Fitting a minibinder to a Microvirga calcium-binding protein

How can a helical binder cover exposed aromatic and aliphatic side chains while also satisfying the polar and charged groups among them? That is the problem posed by a surface of strands and loops on a calcium-binding protein from Microvirga. The target sequence may represent just one domain.

Target: MPYNYILRDAFGGRIDSNTDVIYGKESNQTNGGKDVIKGLGGNDTIYANSGNDIIDAGTGDDLINSGFGDDIFYFGQNSGYDTIKDFGHSTGNRDKIVVDGIYNGYFKSLFTGEVVLKFDHNRDGSTDAWVLLSGVGESEWLSAGNVIVTNPSASEFVLAKAELAKWDQANASFFGV

Starting binder: GRRRIEELLRKFQETEDDELAERYLRMLIEEMGRFREDALRTGEGLQDKMRFFERKLAEMHQAMEAFEKRLKAKQ

The 75-residue binder meets the target mainly through helix 3, while Ile29 and Met32 in helix 2 rest against a target loop. All structures and binding effects here are computed by a model, not measured in a laboratory. Each mutant is compared with the parent, the best design so far, which changes only when an edit is kept. Edited residues always belong to the binder.

1. What does Ala58Trp do in helix 3? Prediction: the modelled interaction gets much weaker. Ala58 nestles against the target's Tyr81 and Trp130, whereas the mutant cannot be placed reliably. A methyl group probably fits beside these two rings where a bulky indole does not.

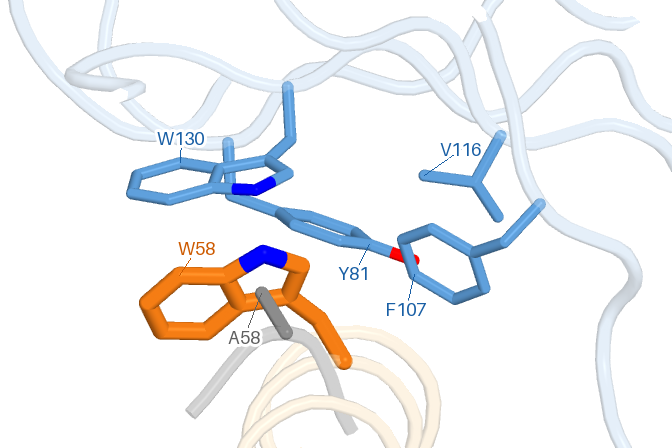
Ala58Trp near target Tyr81 and Trp130, with the old side chain in gray, the new one in orange and target residues in blue. In every panel, a dashed line is a polar contact in that particular model; the discussion ignores those that don't recur across predictions.

2. How does Phe53Gln fare? Prediction: the edit is expected to hurt. Phe53, in helix 3, lies against Phe111 in a target loop, and with glutamine the binding position becomes uncertain. A polar amide is likely a poorer partner for that ring than another aromatic group.

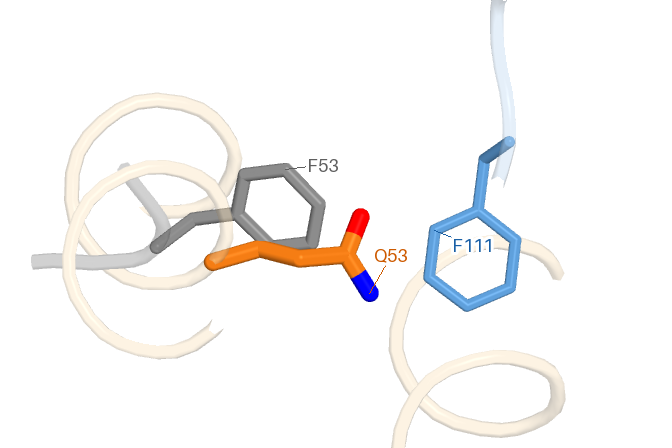
Phe53Gln beside target Phe111.

3. What follows from Leu57Arg, one helical turn along? Prediction: the complex is greatly destabilized. Leu57 touches the target's Phe107, Ser109 and Phe111, but the model finds no dependable arrangement with arginine. Its length, its positive charge or both may be unsuitable in this pocket.

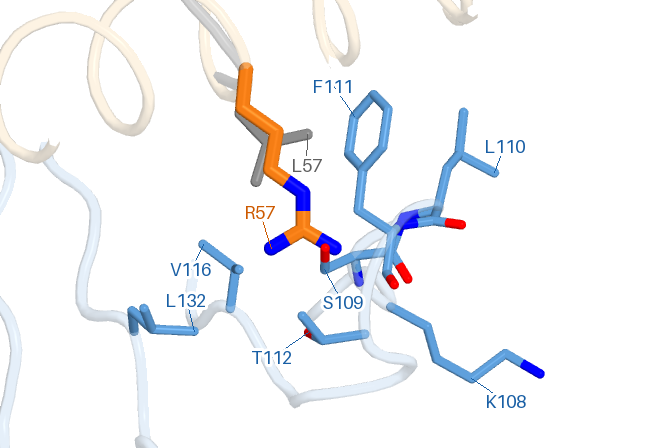
Leu57Arg, overlaid on the parent's pose, near target Ser109, Leu110 and Phe111.

4. What is the effect of His61Phe? Prediction: this mutant is far less likely to bind, by the model. His61 in helix 3 contacts Phe107 on a target strand, and the mutant has no convincing docked structure. Pairing two phenyl rings may look attractive, but phenylalanine is larger than histidine and lacks its polar nitrogens; either difference could matter.

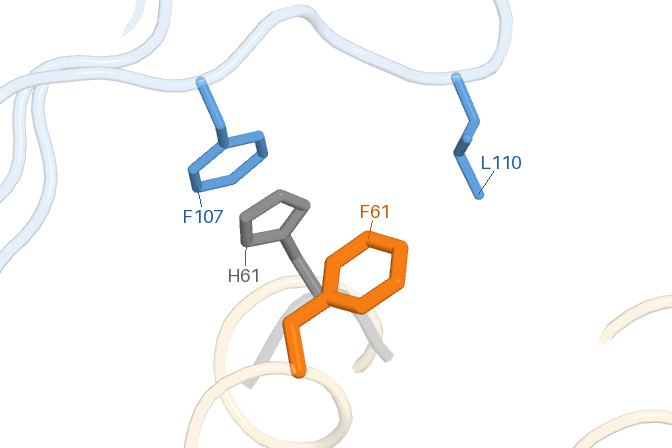
His61Phe next to target Phe107 and Leu110.

5. How does the interface respond to Gln62Trp? Prediction: the edit is very harmful. Gln62 in helix 3 hydrogen bonds to the backbone of the target's Thr127, in a loop. The mutant's placement is unresolved, but a rigid indole probably cannot reproduce the bond made by a flexible amide.

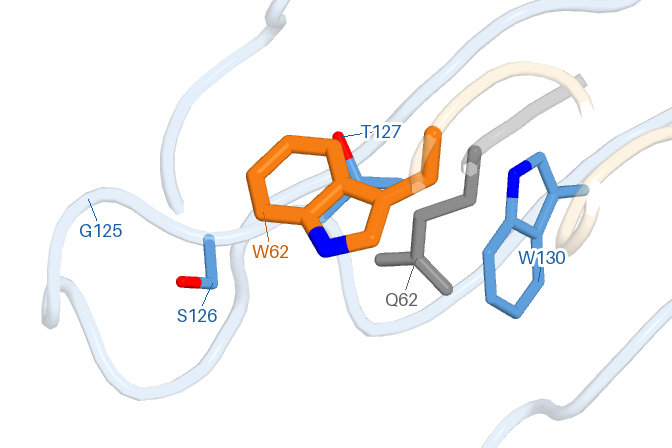
Gln62Trp near target Thr127 and Trp130.

6. What happens with Glu65Asp? Prediction: the modelled interaction gets weaker. Glu65, further along helix 3, forms a salt bridge with the target's Lys118, while the aspartate mutant yields no trustworthy complex. The charge survives, but a side chain one carbon shorter may not reach the lysine well.

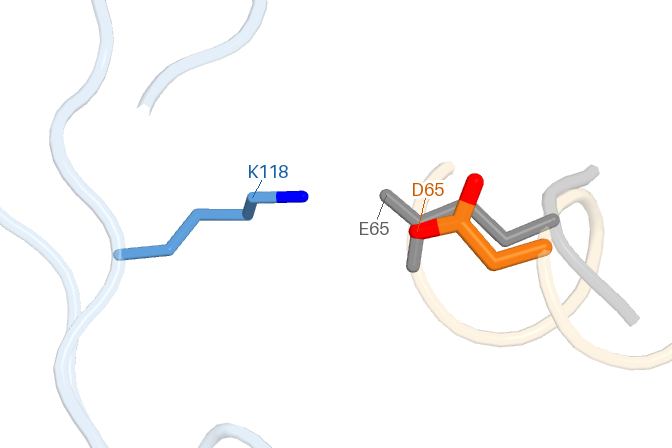
Glu65Asp opposite target Lys118.

7. And Glu65Ala? Prediction: this edit is expected to hurt badly. Alanine cannot form the salt bridge to target Lys118, and the model is unsure where the binder sits. The larger penalty than with aspartate suggests that charge matters as well as reach.

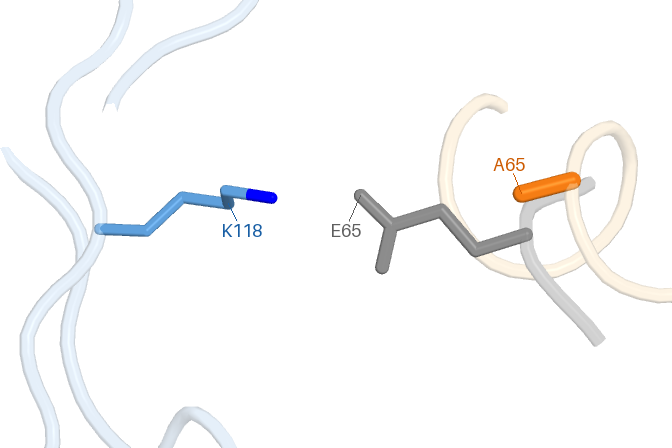
Glu65Ala opposite target Lys118.

8. What does His61Asn do? Prediction: the modelled interaction gets stronger. Asn61 rests on the target's Phe107 just as histidine does, so the contacts do not explain the gain. A smaller side chain that remains polar may simply fit better than either ring. This mutant becomes the parent.

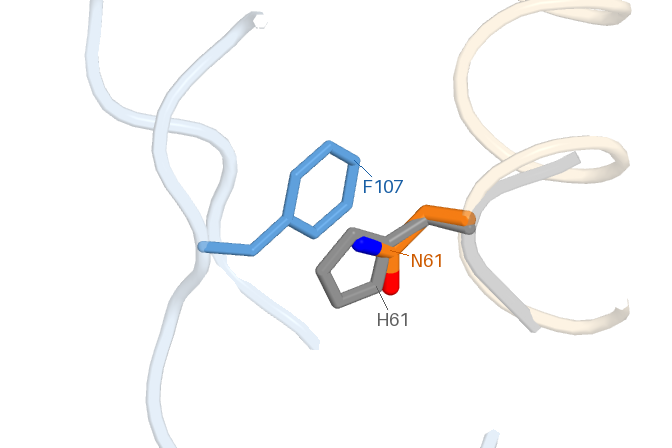
His61Asn against target Phe107.

9. How does Asn61Asp compare? Prediction: it strongly destabilizes the complex. The binder's Asn61 lies on target Phe107, but aspartate leaves no reliable structure to inspect. Since the two residues are almost the same size, the likely cause is the new negative charge beside an aromatic ring, or the loss of a hydrogen bond donor.

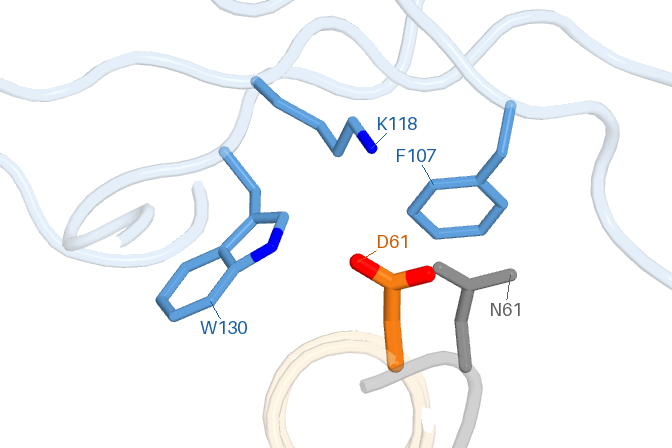
Asn61Asp near target Phe107, Lys118 and Trp130.

10. What comes of Glu65Tyr? Prediction: binding becomes much less likely, by the model. The parent's Glu65 pairs with target Lys118, and the mutant's docking is uncertain. Tyrosine offers length and a hydroxyl group, but these apparently cannot stand in for a carboxylate.

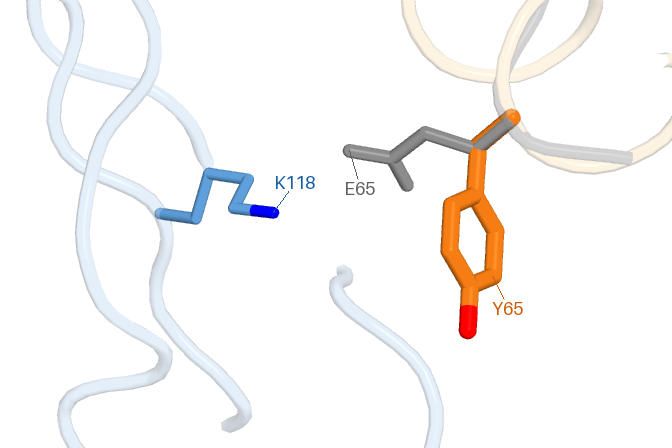
Glu65Tyr, superimposed on the parent's pose, with target Lys118.

11. Where does Arg55Phe lead? Prediction: the modelled interaction weakens sharply. Arg55 in helix 3 forms a salt bridge with the target's Asp61 and also leans on target Tyr81. No clear binding mode emerges for the mutant. Phenylalanine could in principle pack against the tyrosine, so the lost charge pair is a plausible cause.

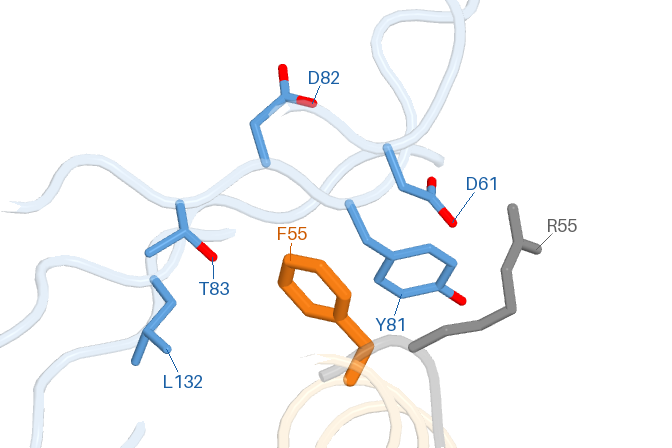
Arg55Phe near target Asp61 and Tyr81.

12. What about Glu65Arg? Prediction: the edit is highly harmful. It puts a positive charge where glutamate pairs with target Lys118, and the model cannot settle on a complex. Repulsion probably replaces attraction, consistent with the other substitutions here, which all shorten or remove the acid.

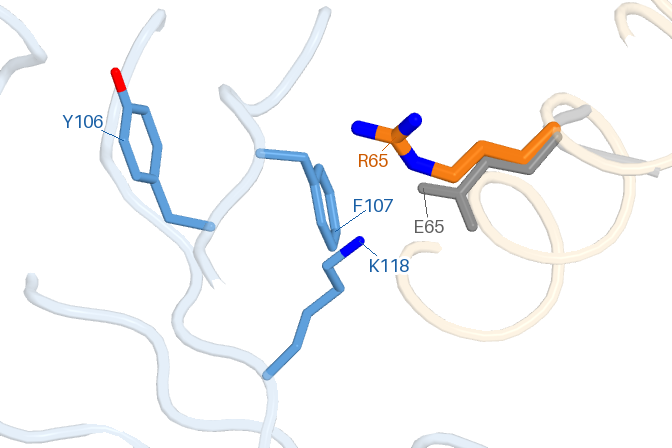
Glu65Arg, laid onto the parent's pose, near target Phe107 and Lys118.

13. How does Leu57Glu fare? Prediction: the modelled interaction gets much stronger. Glu57 retains leucine's contacts with target Phe107, Ser109 and Phe111, and adds hydrogen bonds to Ser109 and the backbone of Leu110. Its methylene groups seem to supply the packing while its carboxylate accepts hydrogen bonds, which arginine cannot do. Elsewhere, binder Glu54 gains contact with target Tyr81, while binder Arg51 loses hydrogen bonds to target Thr45 and the backbones of Asp44 and Asp61. The edit is kept, so the parent now carries Leu57Glu/His61Asn.

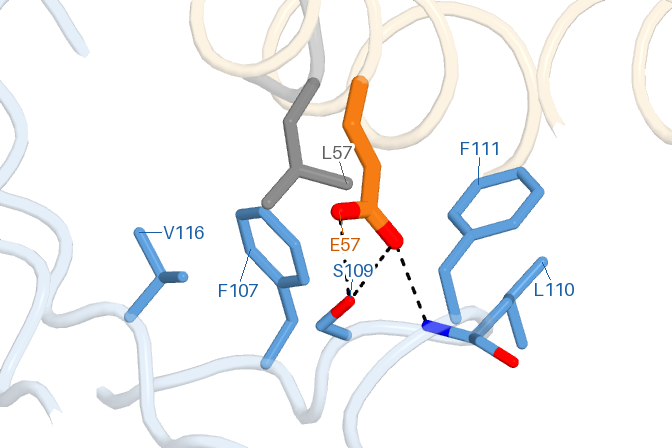
Leu57Glu among target Phe107, Ser109, Leu110 and Phe111.

14. What is the effect of Glu57Gly? Prediction: the complex is severely destabilized. Glycine has no side chain to touch target Phe107 and Phe111 or to bond with Ser109 and Leu110, and the mutant has no well-defined position on the target. Glycine also tends to loosen helices, which may add to the cost.

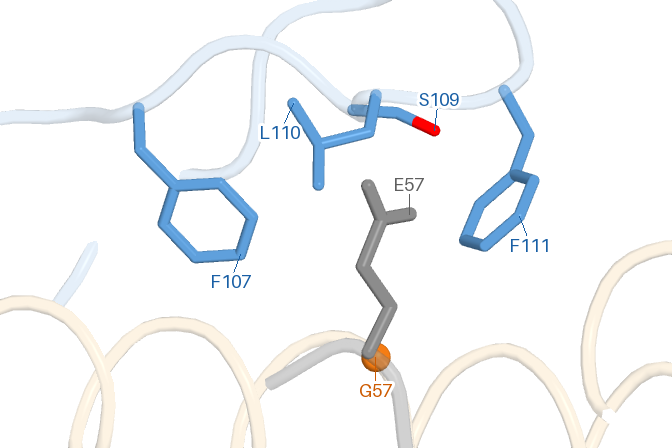
Glu57Gly near target Phe107, Ser109, Leu110 and Phe111.

15. What does Glu54Asn do? Prediction: the edit is expected to help. Glu54 in helix 3 touches the target's Tyr81 and Leu132, whereas Asn54 touches only Tyr81. Losing a contact does not account for a gain, but a shorter, neutral side chain may avoid the cost of holding a charge against these largely nonpolar neighbors. This edit is kept too.

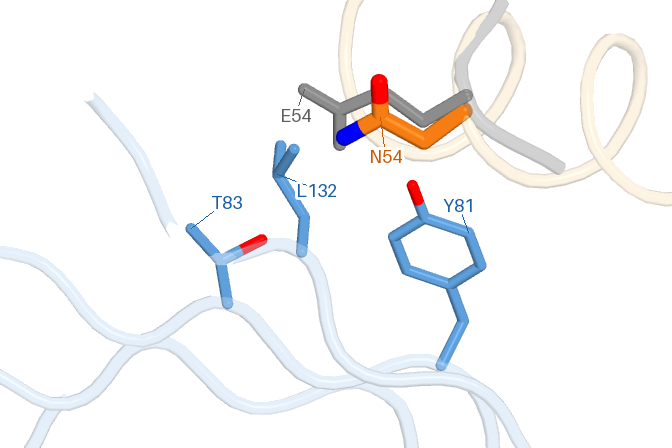
Glu54Asn near target Tyr81, Thr83 and Leu132.

The best design overall is Glu54Asn/Leu57Glu/His61Asn. It has a confidently modelled interface and is predicted to be far more likely to bind than the starting design.

Final binder: GRRRIEELLRKFQETEDDELAERYLRMLIEEMGRFREDALRTGEGLQDKMRFFNRKEAEMNQAMEAFEKRLKAKQ

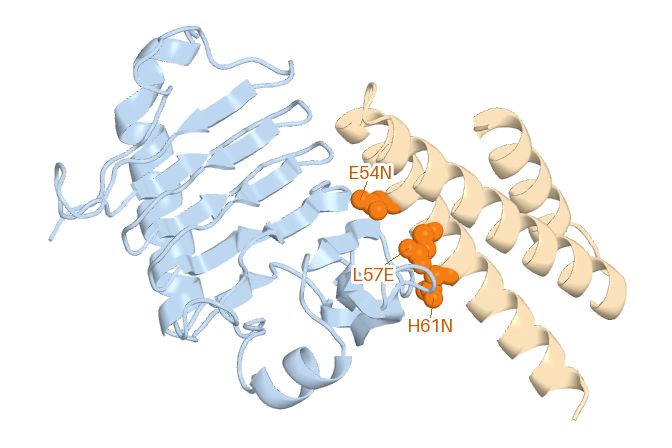
The final complex, with the target in pale blue, the binder in pale orange and the side chains changed from the start as orange spheres.

What does this target want from a binder? The predictions favor nonpolar cover for its Leu110 and Phe111 loop, supplied by binder Phe53 along with the untested Ile29, Met32, Met60 and Met64. Beside that cover, they favor glutamate at binder position 57, where it can both pack and accept hydrogen bonds from target Ser109 and the Leu110 backbone.

Against the target's aromatic rings, the model prefers compact, neutral binder residues: Asn54 on Tyr81, Ala58 by Tyr81 and Trp130, and Asn61 on Phe107. It also favors keeping three polar links, from binder Arg55 to target Asp61, binder Gln62 to the target Thr127 backbone, and binder Glu65 to target Lys118.

The predictions argue against the bulky aromatic replacements tried at binder positions 55, 58, 61, 62 and 65. They also disfavor glutamine at 53, arginine or glycine at 57, aspartate at 61, and shortening, removing or reversing the charged side chain at 65.